Refining an antibody Fv against S23 ribosomal protein

The target is S23 ribosomal protein from Bacteroidota: MVEKTKFKFEKLRIWQDAMNLGEQINLIADDFPKKEAYNLSSQICRAADSVALNISEGSIVQSKPEFRKFLGYSVRSLAEVVTCLYKASNRAYISDKEFEKLYDCCFKLMNMIIAFRNKI

The starting binder is an antibody Fv: VH: QVQLVQSGAEVKKPGSSVKVSCKASGGNFIFAITHWVRQAPGQGLEWMGGIFPFFDTTDYNQRFKGRVTITADESTSTAYMELSSLRSEDTAVYYCARDSDESTGIGGFAYWGQGTLVTVSS VL: DIVMTQTPLSLSVTPGQPASISCRSSQSLLNEIGQNLLHWYLQKPGQSPQLLIYFASNRASGVPDRFSGSGSGTDFTLKISRVEAEDVGVYYCMQDLPSTATFGQGTKLEIK

The two are predicted to dock like this:
Amino acid sequence: MVEKTKFKFEKLRIWQDAMNLGEQINLIADDFPKKEAYNLSSQICRAADSVALNISEGSIVQSKPEFRKFLGYSVRSLAEVVTCLYKASNRAYISDKEFEKLYDCCFKLMNMIIAFRNKI
Amino acid sequence: QVQLVQSGAEVKKPGSSVKVSCKASGGNFIFAITHWVRQAPGQGLEWMGGIFPFFDTTDYNQRFKGRVTITADESTSTAYMELSSLRSEDTAVYYCARDSDESTGIGGFAYWGQGTLVTVSS
Amino acid sequence: DIVMTQTPLSLSVTPGQPASISCRSSQSLLNEIGQNLLHWYLQKPGQSPQLLIYFASNRASGVPDRFSGSGSGTDFTLKISRVEAEDVGVYYCMQDLPSTATFGQGTKLEIK
């Protein structure tokens, strides 16, 4: 039996929010047309999951310069998610309401990661 | 609401050491940097150093390197600053200050302790 | 070492009139994503400093909108559109590039 929250990065709000984003993106991408399975669906899901993955990987290196570098990778992955959201919207795969919700989530998370990165 | 509560005023002799504590409540102590800033009577603010408890890493103003040691205790959410080889010009109010943690997006030193007067006299 | 220079060091203002404080850094405070790591604090008499402006232009929570910050790179300005009696104190700019922080000398604001 593994105790919850053994890894310190699990307590990071930016990691928790990135994990939630990944799940939300996975849910909407599952409804994209089948032709997108190896294109837009794959691209947006991988980009969204990379946000949390880079945060956790950077957190364990015990080096502020390296942590800042991985947080930079997370910011880049968020920019990719936003671009994929615009493509999904342009193709009418998501409603305007779904787009605005996820766009706002990405914007807020990006600001949190950038501010944290600037402090360390 | 983050609050920083510092230990009380101290009177010290030259050559001795002082250790000031800063207990944090609220926020996420291990992901915020706790800074130490001093202010001599009638003077401006001077940054001494800071600690990032998550990595247990410190940065020091070179003017104090060798005399200042900053530590943190995660279990009590308390940061410490120890200044050794005290001189009369070390008489000052010592503040702890904290940047916001990763959950806000605010910059700068968002939260400040009440200050601890350290008086160094013979 | 990054040097932070404030002007003026002292300012006496009639209530209701504007005030302006300049801060200059010896090197750019812009990070790689275009944010300025420059902040402003007010220390009221007998109190701890309080954050007014962060990232050059963002007001901290509870700070009245008569306070504004501007500037980029090496030159920054804090403006008070209409000074009130409660604005008395010493104003500091500060840079906090990674692993360092430096305060300006302070600007004492008084009401005349």
């Amino acid at each position: 039996m593994v105790e919850k929250t053994k890894f310190k990065f699990e307590k990071l709000r930016i990691w928790q929010d990135a994990m939630n984003l990944g799940e939300q993106i996975n849910l909407i991408a599952d409804d994209f047309p089948k032709k997108e399975a190896y294109n837009l669906s794959s691209q947006i899901c991988r980009a969204a999951d990379s946000v949390a993955l880079n945060i956790s990987e950077g957190s364990i290196v015990q080096s502020k310069p390296e942590f800042r570098k991985f947080l930079g990778y997370s910011v880049r992955s968020l920019a990719e998610v936003v671009t994929c959201l615009y493509k999904a919207s342009n193709r009418a795969y998501i409603s305007d309401k779904e787009f605005e919700k996820l766009y706002d989530c990405c914007f807020k998370l990006m600001n949190m990661i950038i501010a944290f990165r600037n402090k360390i | 609401q983050v609050q920083l509560v510092q230990s009380g005023a101290e009177v010290k002799k030259p050559g001795s050491s002082v250790k000031v504590s800063c207990k944090a409540s609220g926020g996420n102590f291990i992901f915020a940097i706790t800074h130490w800033v001093r202010q001599a009577p009638g003077q401006g603010l001077e940054w001494m150093g800071g600690i990032f408890p998550f990595f247990d890493t410190t940065d020091y103003n070179q003017r104090f390197k060798g005399r200042v040691t900053i530590t943190a205790d995660e279990s009590t959410s308390t940061a410490y600053m120890e200044l050794s080889s005290l001189r009369s010009e070390d008489t000052a109010v010592y503040y702890c200050a904290r940047d916001s943690d990763e959950s806000t997006g605010i910059g700068g030193f968002a939260y400040w302790g009440q200050g601890t007067l350290v008086t160094v006299s013979s | 070492d990054i040097v932070m220079t404030q002007t003026p060091l002292s300012l006496s203002v009639t209530p209701g009139q504007p005030a302006s404080i300049s801060c200059r850094s010896s090197q750019s405070l812009l990070n790689e994503i275009g944010q300025n790591l420059l902040h402003w604090y007010l220390q009221k008499p007998g109190q701890s400093p309080q954050l007014l402006i962060y990232f050059a232009s963002n007001r901290a929570s509870g700070v009245p909108d008569r306070f504004s910050g501007s500037g980029s790179g090496t030159d920054f300005t804090l403006k008070i559109s209409r000074v009130e009696a409660e604005d008395v104190g010493v104003y500091y700019c500060m840079q906090d590039l990674p692993s360092t922080a430096t305060f300006g000398q302070g600007t004492k604001l008084e009401i005349k």

Binder residues carry the label VH or VL, and numbering runs sequentially along each chain rather than by an antibody scheme. All structures and binding effects here come from computation, not measurement.

The site is mostly helical and rich in positive charge. VH phenylalanines lie against target Leu12, Phe67, Phe116 and Ile120, while VH Asp59 and VH Glu74 form salt bridges with target Lys64 and Lys8, respectively. CDR-H3 reaches target Arg13 and Lys119, and CDR-L1 meets target Ile114, Arg117 and Asn118. Each round makes one mutation in the running best, initially the starting design.

Round 1 changes VH glutamate 102 to methionine in CDR-H3. The glutamate rests against target Leu12, Arg13, Ile14 and Phe116 and hydrogen bonds to the Arg13 backbone. Would this variant lose grip on the target?

Result: Yes, its predicted grip loosens, and the glutamate stays. The variant cannot be placed reliably, so its contacts are unknown. Methionine has no carboxylate, so losing the hydrogen bond is a plausible cause.

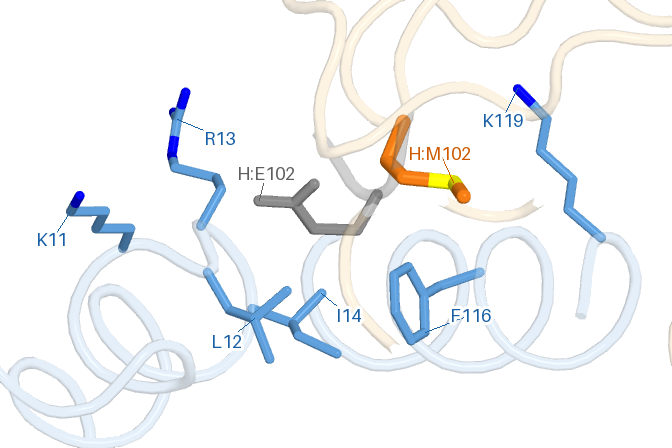
VH glutamate 102 (gray) to methionine (orange), with target Lys11, Leu12, Arg13, Ile14, Phe116 and Lys119 in blue. Dashes in these pictures mark polar contacts in a single prediction; some don't hold up in repeat predictions, and the text doesn't count them.

Round 2 changes VH isoleucine 106, a CDR-H3 residue that grazes target Ala115 and Lys119, to leucine. Is binding preserved, improved or reduced?

Result: Preserved, by prediction, and the running best stands. The leucine variant makes a backbone hydrogen bond with target Lys119, while VH Glu102 loses contact with target Ile14. These small shifts may offset each other.

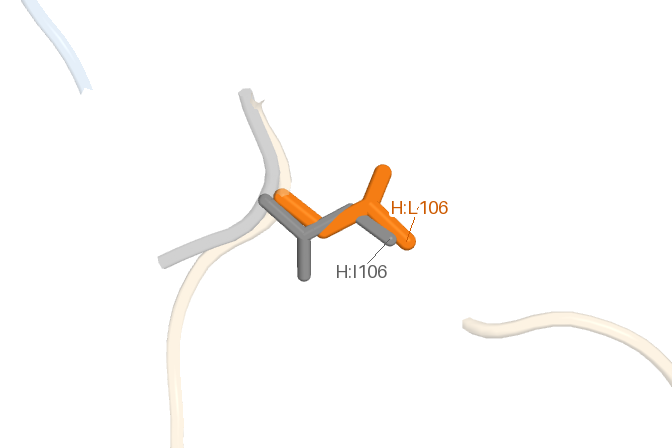
VH isoleucine 106 to leucine, with no target residue near enough to draw.

Round 3 changes VH glutamate 102 to aspartate, shortening the side chain that bonds to the backbone of target Arg13. Can you order this variant without worrying about losing binding?

Result: Yes, binding is predicted to improve, and this becomes the running best. Aspartate keeps the same neighbours and bonds to the backbones of both target Arg13 and Ile14. Elsewhere, VL Phe55 gains contact with target Ala115. The shorter side chain probably places its carboxylate where both backbone NH groups can reach it.

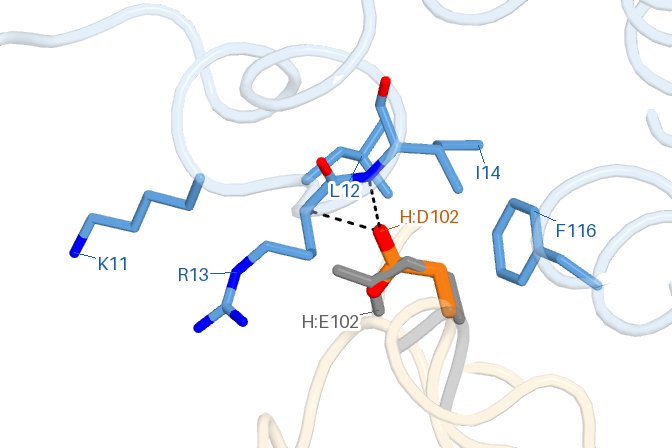
VH glutamate 102 to aspartate, with target Lys11, Leu12, Arg13, Ile14 and Phe116.

Round 4 changes VH serine 100 to proline in CDR-H3. The serine has a backbone hydrogen bond with target Lys119. Does the mutation disrupt association?

Result: No, modelled association is essentially unaffected, and the serine stays. Proline keeps that bond, although neighbouring VH Asp101 loses its own to the same lysine. A bond made through the backbone apparently does not need the serine side chain.

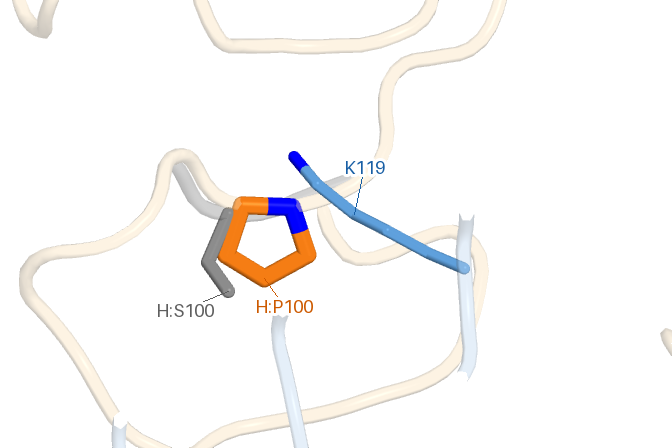
VH serine 100 to proline, with target Lys119.

Round 5 changes VH glycine 105 to alanine, where CDR-H3 brushes target Asn111, Met112 and Ala115. Is binding diminished?

Result: No, computed binding is undiminished, but no better, so the glycine remains. Alanine settles against target Asn111, a contact probably too small to matter.

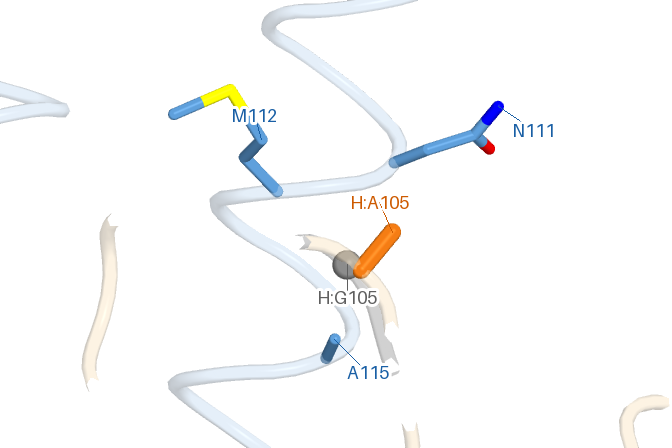
VH glycine 105 to alanine, with target Asn111, Met112 and Ala115.

Round 6 changes VH aspartate 102 to leucine. The aspartate bonds to the backbone of target Arg13 and Ile14 and also touches the nonpolar target residues Leu12 and Phe116. Is binding worse or better?

Result: Far worse in the prediction, so the aspartate stays. No dependable bound structure emerges. Leucine resembles aspartate in shape but its side chain cannot accept hydrogen bonds, which suggests that filling this space is not enough.

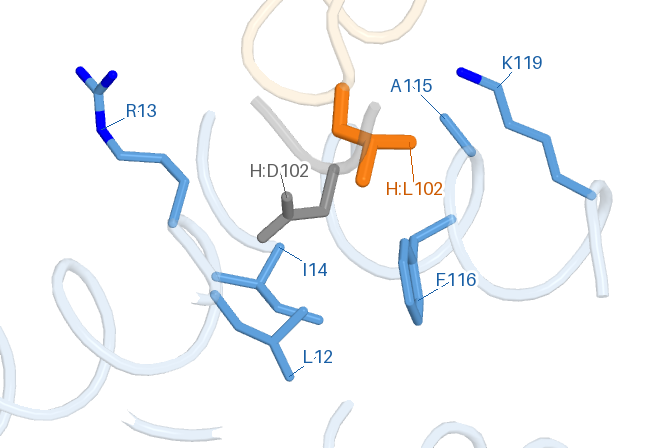
VH aspartate 102 to leucine, with target Leu12, Arg13, Ile14, Ala115, Phe116 and Lys119.

Round 7 changes VH aspartate 102 to threonine, offering a hydroxyl in place of the carboxylate that holds target Arg13 and Ile14. Would this variant lose grip?

Result: Yes, its modelled grip loosens greatly, and the mutation is dropped. Threonine touches only target Phe116. VH Phe54 gains a backbone hydrogen bond with target Lys8, but VH Glu74 loses its salt bridge there, VH Phe52 leaves target Lys64, and VH Ser103 leaves target Arg13. A short, neutral hydroxyl seems unable to anchor the loop as aspartate does.

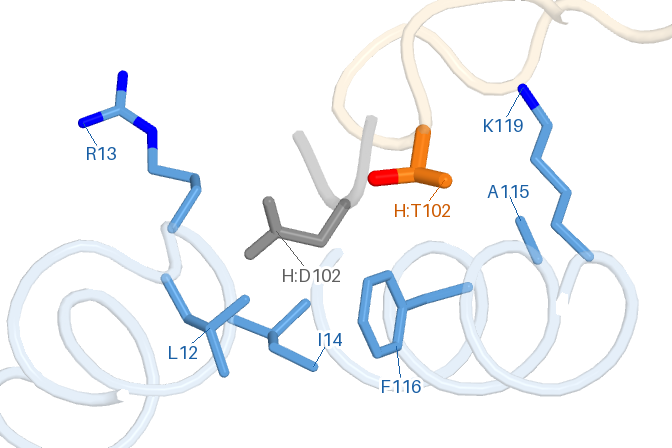
VH aspartate 102 to threonine, with target Leu12, Arg13, Ile14, Ala115, Phe116 and Lys119.

Round 8 changes VL asparagine 31 to alanine in CDR-L1. The asparagine hydrogen bonds to target Asn118. Is binding preserved, improved or reduced?

Result: Improved, by prediction, and the alanine joins VH Asp102 in the running best. It only skims target Asn118, so the contacts do not explain the gain. Perhaps the old hydrogen bond does not repay the cost of stripping water from the amide.

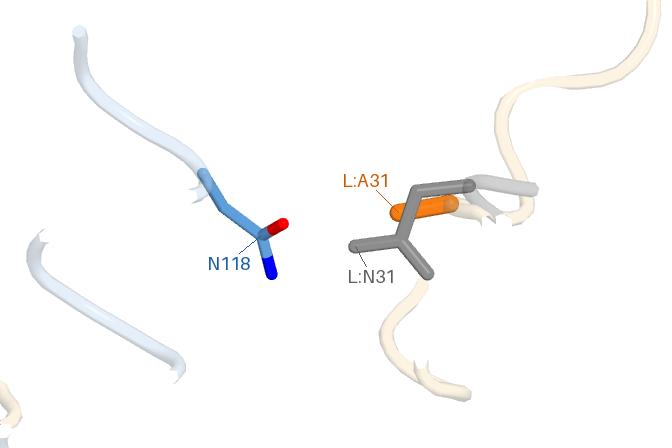
VL asparagine 31 to alanine, with target Asn118.

Round 9 changes VH isoleucine 30, which leans on target Lys8 from CDR-H1, to asparagine. Can you order this one without fear of losing binding?

Result: Yes, binding is expected to hold steady, though the running best keeps isoleucine. Asparagine makes no lasting target contact, so the original packing probably contributes little.

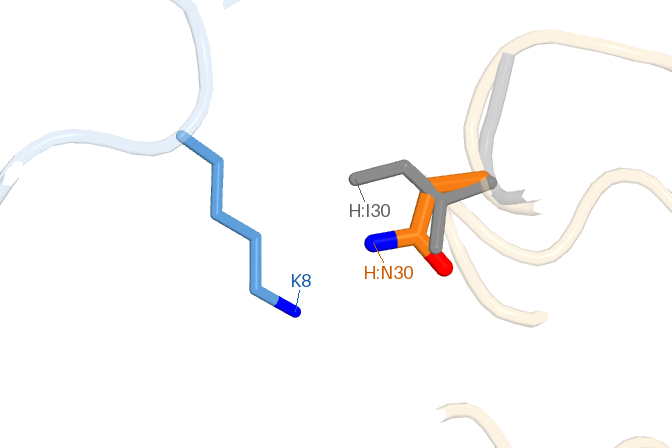
VH isoleucine 30 to asparagine, with target Lys8.

Round 10 changes VL proline 98 to aspartate in CDR-L3. The proline sits against target Arg68. Does this disrupt association?

Result: No, predicted association is about the same, and the proline stays. Despite its charge, aspartate finds no stable partner on the target. Neighbouring VL Ser99 gains a hydrogen bond to the backbone of target Ile120, which may make up for the lost packing.

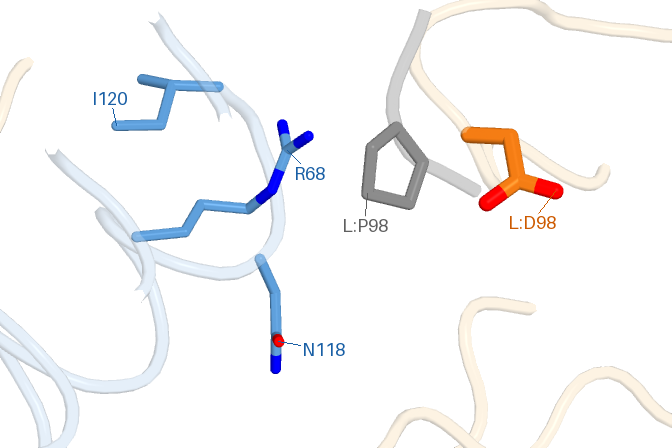
VL proline 98 to aspartate, with target Arg68, Asn118 and Ile120.

Round 11 changes the same VL proline 98, beside target Arg68, to glutamine. Is binding diminished in this variant?

Result: No, it is computed to stay level, and the running best is unchanged. Glutamine also holds no persistent contact, and VL Ser99 again bonds to target Ile120. The shared effect probably comes from removing proline rather than from either replacement.

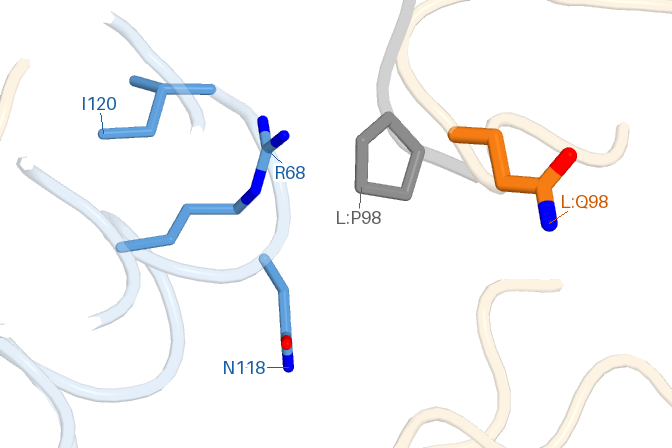
VL proline 98 to glutamine, with target Arg68, Asn118 and Ile120.

Round 12 changes VH aspartate 102, the partner of the target backbone at Arg13 and Ile14, to proline. Is binding worse or better?

Result: Far worse, as modelled, and the aspartate is retained. Proline contacts only target Phe116. VH Asp99 gains a salt bridge with target Lys119 and VH Phe55 trades target Ser59 for Ile120, but VH Phe52 and VH Asp59 both let go of target Lys64. The missing carboxylate is again the likely cause, and the ring may also reshape the loop.

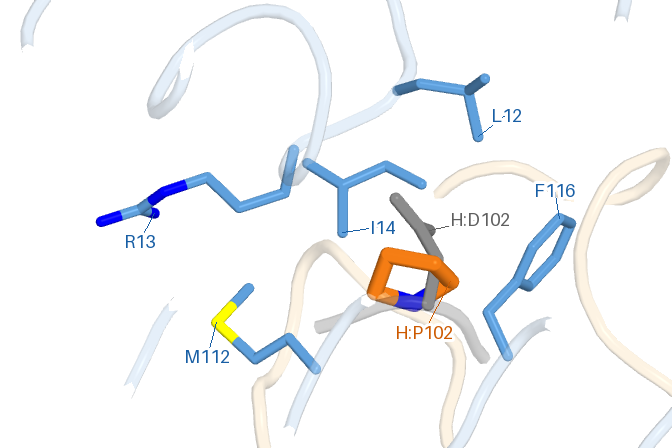
VH aspartate 102 to proline, with target Leu12, Arg13, Ile14, Met112 and Phe116.

Round 13 changes VL isoleucine 33 to phenylalanine in CDR-L1. The isoleucine lies against target Ile114 and Arg117. If this variant were made, would it lose grip?

Result: No, its grip is predicted to tighten, and it becomes the running best. Phenylalanine keeps both contacts and extends to target Gly72 and Val75. The larger ring probably covers nonpolar helix surface that isoleucine cannot reach, with the target glycine leaving room for a close approach.

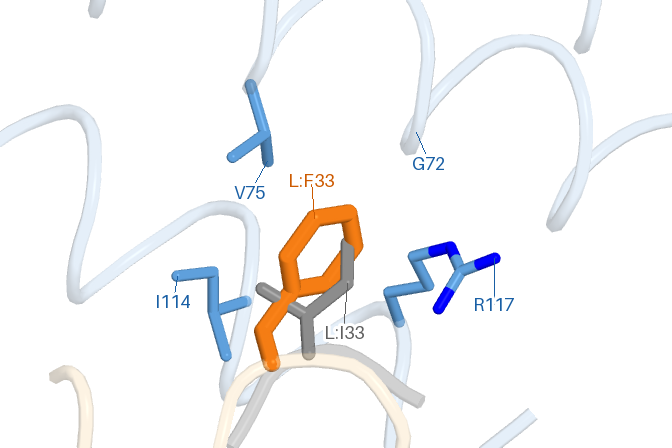
VL isoleucine 33 to phenylalanine, with target Gly72, Val75, Ile114 and Arg117.

Round 14 changes VL serine 99 to aspartate in CDR-L3. In the running best, the serine has no consistent target contact. Is binding preserved, improved or reduced?

Result: Preserved, by prediction, and the serine stays. Aspartate forms salt bridges with target Lys64 and Arg68, yet brings no clear benefit. The cost of removing water from these charges may cancel their attraction.

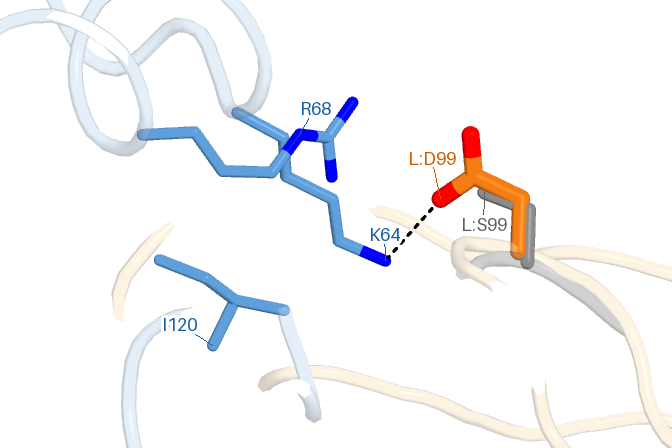
VL serine 99 to aspartate, with target Lys64, Arg68 and Ile120.

The best design overall combines VH glutamate 102 to aspartate, VL asparagine 31 to alanine and VL isoleucine 33 to phenylalanine. It is predicted to bind far better than the start, and its interface is modelled with confidence.

Its sequence is: VH: QVQLVQSGAEVKKPGSSVKVSCKASGGNFIFAITHWVRQAPGQGLEWMGGIFPFFDTTDYNQRFKGRVTITADESTSTAYMELSSLRSEDTAVYYCARDSDDSTGIGGFAYWGQGTLVTVSS VL: DIVMTQTPLSLSVTPGQPASISCRSSQSLLAEFGQNLLHWYLQKPGQSPQLLIYFASNRASGVPDRFSGSGSGTDFTLKISRVEAEDVGVYYCMQDLPSTATFGQGTKLEIK

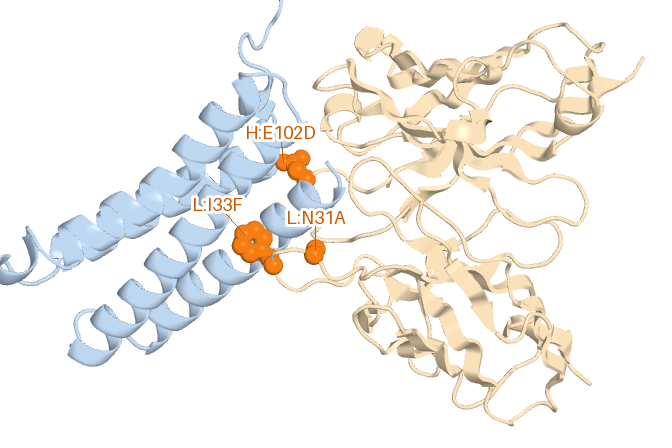
The whole final complex, with the target pale blue, the binder pale orange and the side chains that differ from the start as orange spheres.

The predictions favor, above all, a short carboxylate at VH 102 facing the backbone of target Arg13 and Ile14. In CDR-L1 they favor a small side chain at VL 31 and an aromatic ring at VL 33 spanning target Gly72, Val75, Ile114 and Arg117. The modelled interface also rests on VH Phe31, Phe52, Phe54 and Phe55, and on salt bridges from VH Asp59, VH Glu74 and VL Glu32, although no round tests these.

The substitutions tried at VH 30, 100, 105 and 106 and at VL 98 and 99 make little predicted difference, so an extra hydrogen bond or salt bridge is no guarantee of a gain. What the predictions warn against is giving up the acid at VH 102, whether for methionine, leucine, threonine or proline.